Side-chain changes in a minibinder against a plasmid stabilization protein

The surface this binder covers runs from the end of a helix, along a loop, across a strand and into the loops beyond it. It belongs to a plasmid stabilization protein from Betaproteobacteria, and it mixes aromatic and aliphatic side chains with arginines and other polar groups.

The target sequence: MRIRFSEAANNELKEACDWFELQQPGLGMRFRDEVREATLRVARYPMLFPVELEDVRRYVMNRFPYTLRYVLRGDEVWFMTVSHQHRRPDYWVKRVQNQ

The starting design, a minibinder of 79 residues: SLSPRERRILEMMIEVARRLIEEDGMPKTEFLELAARNYSERELANFVREFKKQFGLKEITIIIEPDEEGTKQIEVEIQ

Modelled complex:
């Protein structure tokens, strides 16, 4: 399937990468690579990971305290969030419902 | 015994494990950690029981400890 990032998710990805790079040189790149690998796993097995709310599915990353949320739209996988696990778990709900 | 939904989840988890571990070279401990993060405790227990059989393993220890903020800290050992 094709991989897409919403504008909000892409911004969250960039912000997280910048944050990790400030903590340690090269850590932002490692985070980006881990996200890329996660997106490829989701694209290969889009229905494997559990539904969280309605048609939104959740992928919890191993090596970083981040969660990816996505929806399936035709032949595309749309990533709607790249969020730190300590954010409120429902902060994204209005974002998805308004789309 | 497992419900039909639980069996479908179990079978899917086992198939993905085989592909990621055997075809893509993912370490078994890495897959078990991913499973522990993404599935319920019941789903994980069902999976581990079948995973041991399919991969010829004697024992799998998974320790799940929430930190102060509720984030899961996961340790996996395979014998």
């Amino acid at each position: 399937m094709r991989i897409r990032f919403s504008e909000a998710a892409n911004n969250e990805l960039k912000e997280a990468c910048d944050w990790f790079e400030l903590q340690q040189p090269g850590l932002g790149m490692r985070f980006r690579d881990e996200v890329r690998e996660a997106t490829l796993r989701v694209a290969r097995y889009p229905m494997l990971f559990p539904v969280e709310l309605e048609d939104v599915r959740r992928y919890v990353m191993n090596r970083f305290p981040y969660t990816l949320r996505y929806v399936l739209r035709g032949d595309e996988v749309w990533f709607m969030t790249v969020s730190h696990q300590h954010r409120r778990p429902d902060y994204w709900v209005k974002r998805v419902q308004n789309q | 015994s497992l419900s039909p939904r639980e069996r479908r989840i179990l079978e899917m988890m086992i198939e993905v494990a085989r592909r990621l571990i055997e075809e893509d070279g993912m370490p078994k401990t890495e897959f078990l950690e991913l499973a522990a993060r993404n599935y319920s405790e019941r789903e994980l227990a069902n999976f581990v029981r079948e995973f041991k059989k399919q991969f010829g393993l004697k024992e799998i220890t998974i320790i799940i400890e929430p930190d102060e903020e509720g984030t899961k800290q996961i340790e996996v050992e395979i014998q």

Every structure here, and every gain, loss or lack of effect, is estimated by computation rather than measured. Each mutant is compared with the parent, meaning the best design up to that point.

What happens if we change glutamate 30 to lysine and asparagine 38 to valine, both in the binder's second helix? The starting design cannot be placed reliably on the target, so neither residue has known partners.

Prediction: The mutant scores below the parent and is set aside. It has no reliable placement either, so contacts cannot explain the drop.

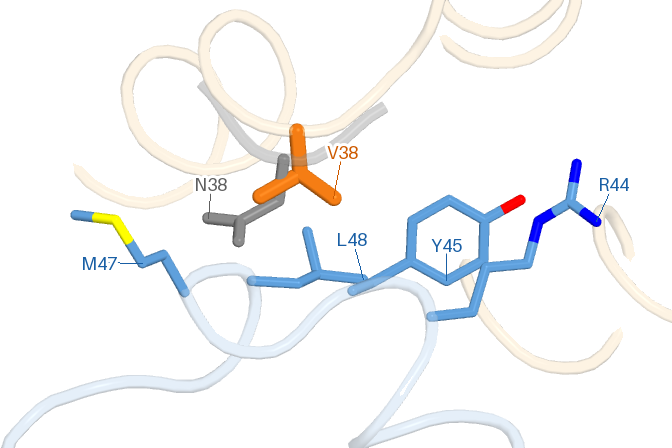
Asparagine 38 to valine, with the old side chain in gray, the new one in orange, and target Arg44, Tyr45, Met47 and Leu48 in blue. Throughout, dashed lines are the polar contacts of just the one model drawn; the text goes by what most predictions agree on, which may be fewer bonds.

What about glutamate 15 to alanine in the binder's first helix, with glutamate 33 to threonine in the second? Again we have no contacts to go on.

Prediction: Computed binding is about level, and the parent stays. Removing these two negative charges leaves the binder's position just as uncertain.

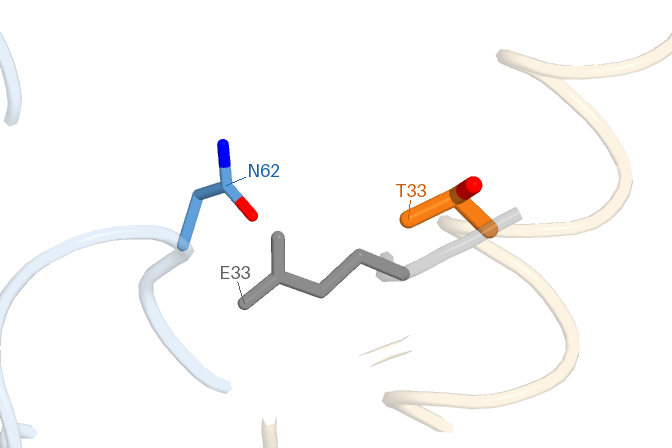
Glutamate 33 to threonine, shown with target Asn62.

What does a smaller side chain do in the first helix, if we change leucine 20 to alanine? The leucine's partners are likewise unknown.

Prediction: This mutant is expected to be a far stronger binder and becomes the parent. The binder now takes a definite position, with its Ala20 against target Tyr45. Probably a methyl group fits beside the ring where leucine is too bulky.

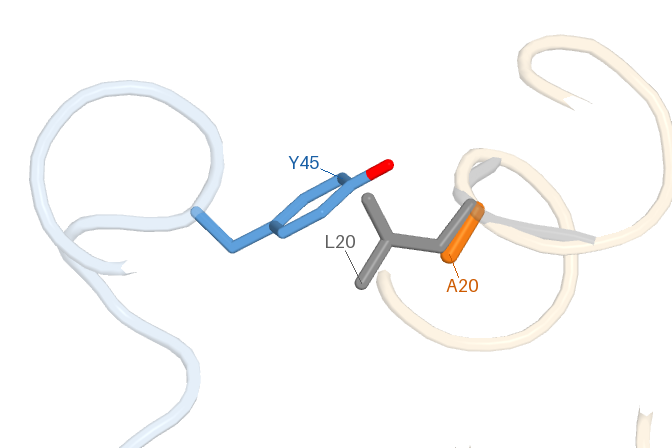
Leucine 20 to alanine, shown with target Tyr45.

One turn along, binder Asp24 hydrogen-bonds to target Tyr45. What follows from changing aspartate 24 to tryptophan?

Prediction: Computed binding goes down sharply, so Asp24 stays. The tryptophan lies against target Arg44 and Tyr45, but the hydrogen bond is gone. A small acid seems better suited to a spot beside a hydroxyl and a positive charge.

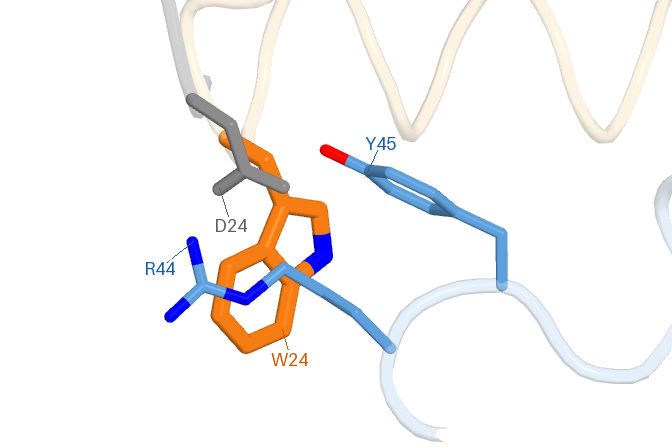
Aspartate 24 to tryptophan, shown with target Arg44 and Tyr45.

In a binder loop, Tyr39 rests on target Leu48 and Pro50 and hydrogen-bonds to the Leu48 backbone. Binder Glu68, in another loop, has no lasting target contact. How does tyrosine 39 to valine fare together with glutamate 68 to histidine?

Prediction: The pair scores far below the parent and is dropped. Val39 reaches only Pro50, and the binder shifts, bringing its Leu34 onto target Tyr59. Losing the tyrosine's reach and hydroxyl is the likelier cause, though neither change is tested alone.

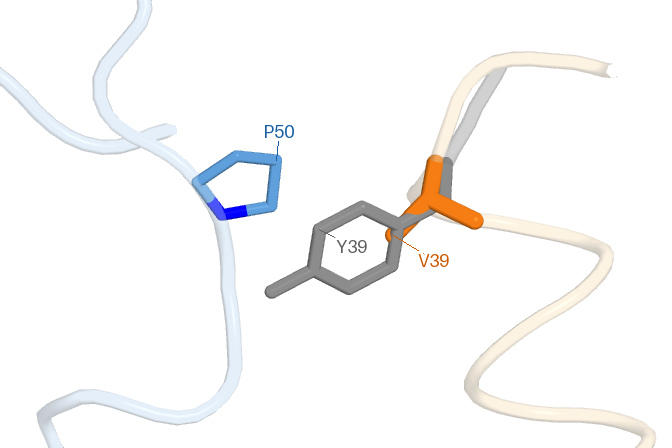
Tyrosine 39 to valine, shown with target Pro50.

Back in the first helix, binder Val16 sits against target Tyr45 and Leu48. What comes of changing valine 16 to isoleucine?

Prediction: The mutant is predicted to bind more tightly and is the new parent. Ile16 keeps both partners and also reaches target Met47, so its extra carbon probably fills out this hydrophobic patch.

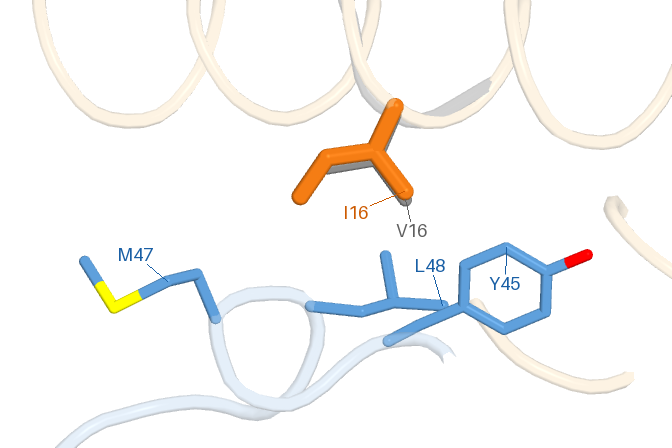
Valine 16 to isoleucine, shown with target Tyr45, Met47 and Leu48.

Glu69, in a binder loop, only grazes target Pro65. What if we change glutamate 69 to isoleucine?

Prediction: Computed binding hardly moves, and the change is not kept. Ile69 merely brushes target Arg63 and Pro65, perhaps too exposed to bury much surface. Binder Tyr39 also stops resting on target Leu48.

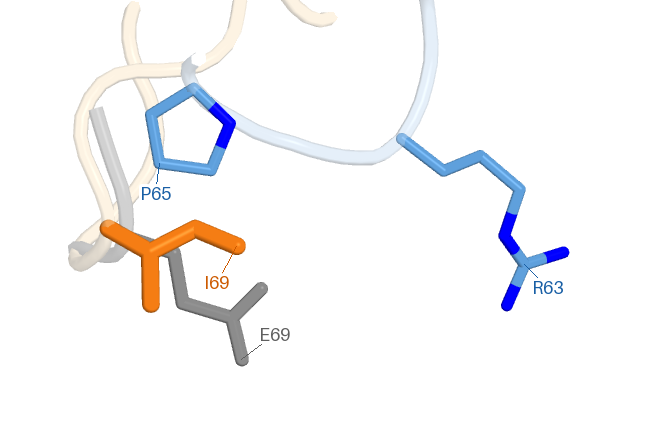
Glutamate 69 to isoleucine, shown with target Arg63 and Pro65.

In the second helix, binder Leu34 leans on target Arg41. Binder Asn38 lies against target Phe49 and Pro50, hydrogen-bonds through its own backbone to Arg58, and bonds to the backbone of Val60. What would you expect from leucine 34 to glutamate plus asparagine 38 to aspartate?

Prediction: Together they are predicted to impair binding severely, and the parent stands. The binder can no longer be placed with confidence. Despite the nearby arginines, burying two acids is probably costly, and aspartate lacks the amide that can donate a hydrogen bond to backbone.

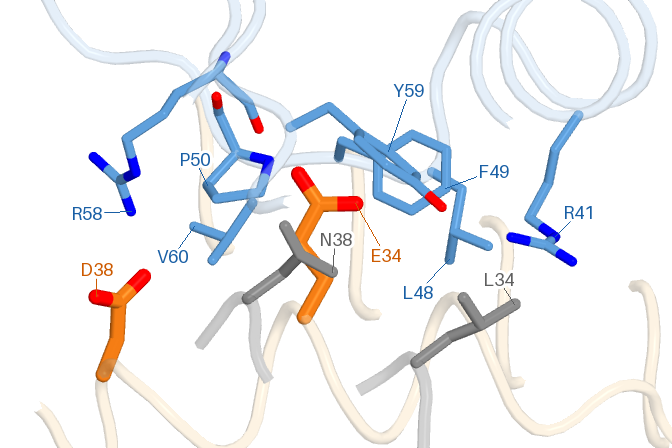
Leucine 34 to glutamate and asparagine 38 to aspartate, shown with target residues including Arg41, Phe49, Pro50, Arg58 and Val60.

Suppose that neighbour of target Arg41 stays hydrophobic. What does leucine 34 to phenylalanine do on its own?

Prediction: We expect a far weaker binder, again with no reliable placement, so Leu34 remains. The space may be too tight for a rigid ring.

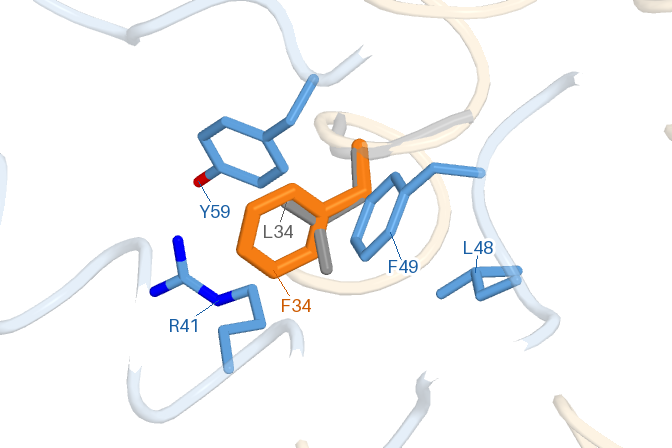
Leucine 34 to phenylalanine, shown with target Arg41, Leu48, Phe49 and Tyr59.

Arg37, also in the binder's second helix, lies along target Val60 and Asn62 and hydrogen-bonds to the latter. How about arginine 37 to glutamine?

Prediction: Computed binding goes down, and Arg37 is retained. Glutamine touches the same two residues but bonds to the backbone of target Met61 instead, while binder Tyr39 loses its packing against target Leu48. Arginine's longer reach and its bond to Asn62 appear to matter.

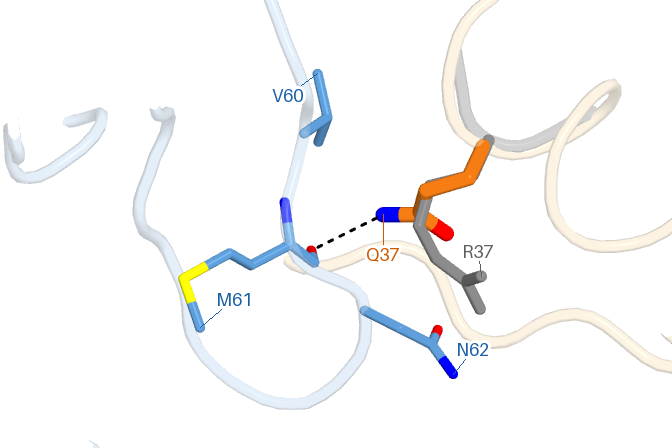
Arginine 37 to glutamine, shown with target Val60, Met61 and Asn62.

In the first helix, binder Arg19 hydrogen-bonds to the backbone of target Arg44 and rests on Tyr45. What does the same swap do here, arginine 19 to glutamine?

Prediction: The mutant scores about even with the parent, which stays. Gln19 only skims those two residues, suggesting that the arginine's contacts add little.

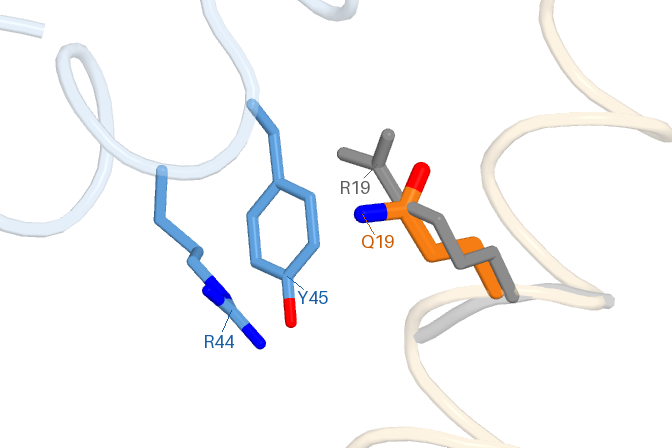
Arginine 19 to glutamine, shown with target Arg44 and Tyr45.

What if tyrosine 39 to valine is paired with glycine 70 to leucine? Binder Tyr39 touches target Leu48 and Pro50 and bonds to the Leu48 backbone, while Gly70, in the binder's second strand, just reaches target Pro65 and Gln85.

Prediction: This mutant is predicted to bind much more weakly and is discarded. It has no dependable position on the target. Both mutants carrying Val39 fall steeply, which points to the tyrosine, although replacing a flexible glycine could have its own cost.

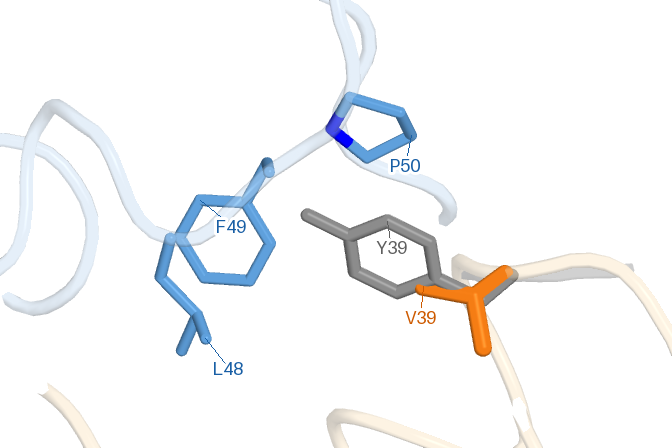
Tyrosine 39 to valine, shown with target Leu48, Phe49 and Pro50.

Thr71, in that same binder strand, sits against target Arg63, Phe64 and Pro65, and binder Arg37 still engages target Val60 and Asn62. Where does arginine 37 to alanine with threonine 71 to leucine leave us?

Prediction: The mutant scores below the parent and is not kept. Leu71 retains the threonine's partners, but Ala37 scarcely reaches its own. The binder shifts, its Leu34 meeting target Tyr59 as its Met12 and Tyr39 lose their packing against target Met47 and Leu48, respectively. Shortening Arg37 is a plausible cause, given the glutamine result, but leucine may contribute.

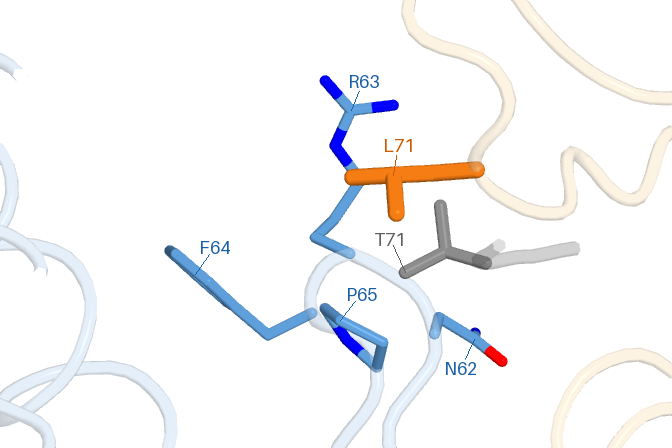
Threonine 71 to leucine, shown with target Asn62, Arg63, Phe64 and Pro65.

And threonine 71 to isoleucine alone, facing the same target Arg63, Phe64 and Pro65?

Prediction: Computed binding is essentially unchanged, and so is the parent. Ile71 has the same partners, so the threonine's hydroxyl seems dispensable.

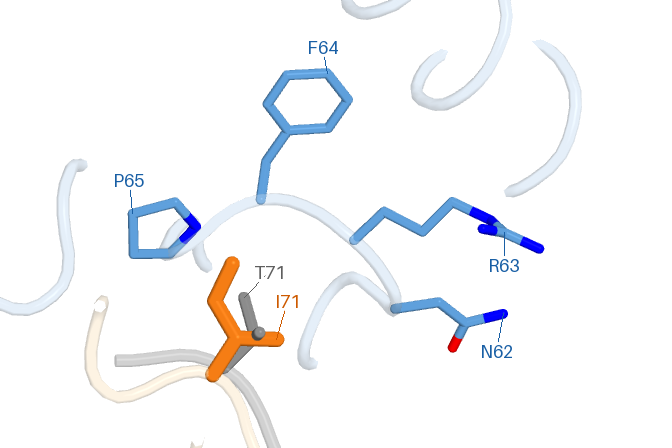
Threonine 71 to isoleucine, shown with target Asn62, Arg63, Phe64 and Pro65.

Met13, in the binder's first helix, makes no persistent target contact. What happens with methionine 13 to leucine, plus threonine 71 to valine on the patch we just examined?

Prediction: The pair is predicted to improve binding, and both changes are carried forward. Leu13 lightly touches target Leu48, and Val71 keeps the threonine's contacts. Binder Arg37 gains a hydrogen bond to the backbone of target Asn62, while binder Tyr39 gives up its packing against Leu48. Valine may suit the patch as a nonpolar match for threonine's shape, or leucine may steady the helix; the credit cannot be divided.

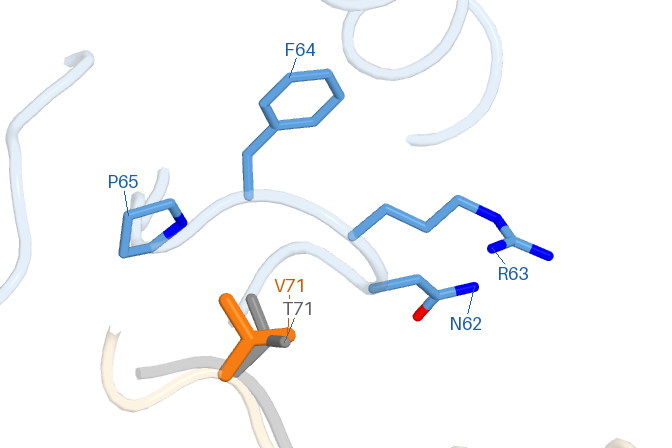
Threonine 71 to valine, shown with target Asn62, Arg63, Phe64 and Pro65.

Binder Arg19 still bonds to the target's Arg44 backbone and touches Tyr45. What if we reverse its charge, changing arginine 19 to glutamate?

Prediction: The mutant is expected to bind about as well as the parent, and is not adopted. Glu19 keeps the contact with Tyr45 without the hydrogen bond, so charge seems to count for little here.

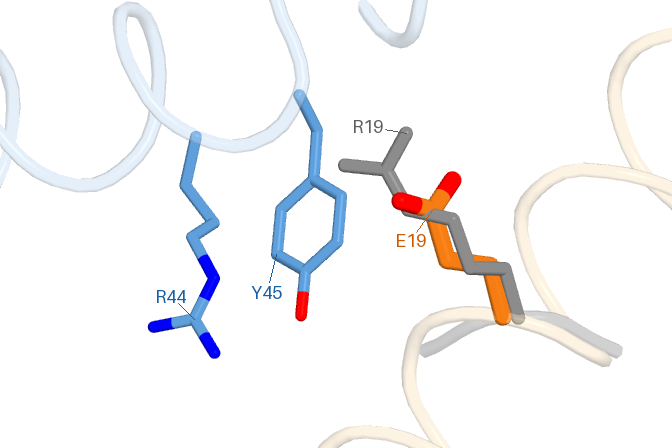
Arginine 19 to glutamate, shown with target Arg44 and Tyr45.

What would a ring do beside those same two target residues, with arginine 19 to phenylalanine?

Prediction: Computed binding holds steady, and Arg19 stays. Phe19 lies against target Arg44 and Tyr45, and binder Asp24 gains packing against Tyr45. The position is probably at a tolerant edge of the interface.

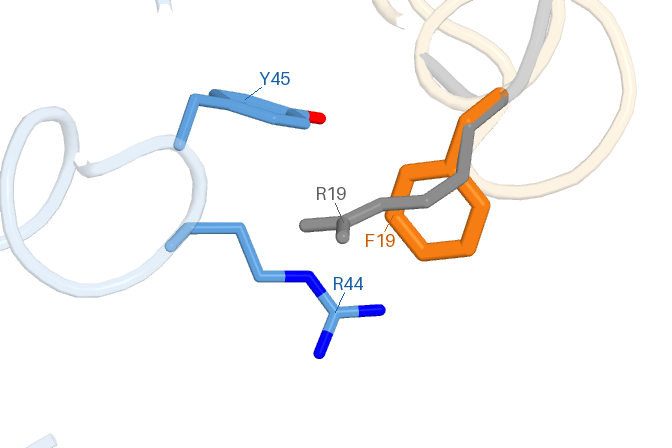
Arginine 19 to phenylalanine, shown with target Arg44 and Tyr45.

The best design overall combines leucine 20 to alanine, valine 16 to isoleucine, methionine 13 to leucine and threonine 71 to valine. It is predicted to bind far more tightly than the start, with a confidently modelled interface.

Its sequence: SLSPRERRILEMLIEIARRAIEEDGMPKTEFLELAARNYSERELANFVREFKKQFGLKEITIIIEPDEEGVKQIEVEIQ

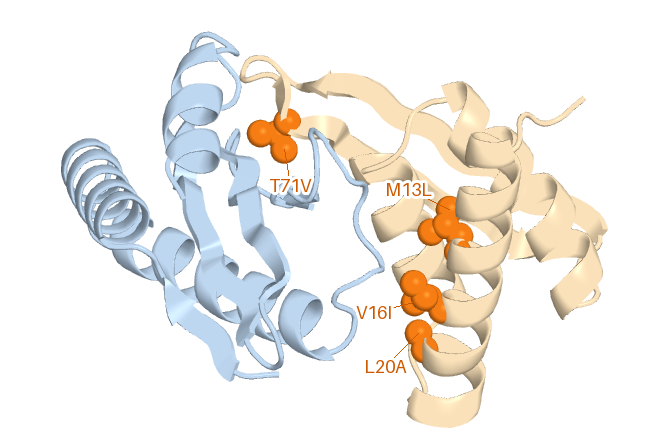
The whole final complex, with the target in pale blue, the binder in pale orange and the side chains that differ from the start as orange spheres.

So what does this target want? Around its Tyr45, Met47 and Leu48, the predictions favor closely fitted nonpolar side chains: alanine at binder position 20 and isoleucine at 16, alongside the untested Met12, Met26 and Phe31. Leucine suits position 34, and valine at 71, accompanied by Leu13, suits the patch of target Arg63, Phe64 and Pro65.

They also favor keeping the binder's Arg37, Asn38 and Tyr39, which hydrogen-bond to the target backbone at Asn62, Val60 and Leu48, and its Asp24 and Glu30, which form salt bridges with target Arg44 and Arg41. For positions 30, 38 and 39, the evidence from mutants rests on paired changes. Binder positions 19 and 69 tolerate the replacements tried. The predictions argue against extra bulk at 20, 24 and 34, a pair of acids at 34 and 38, and shorter side chains at 37 and 39.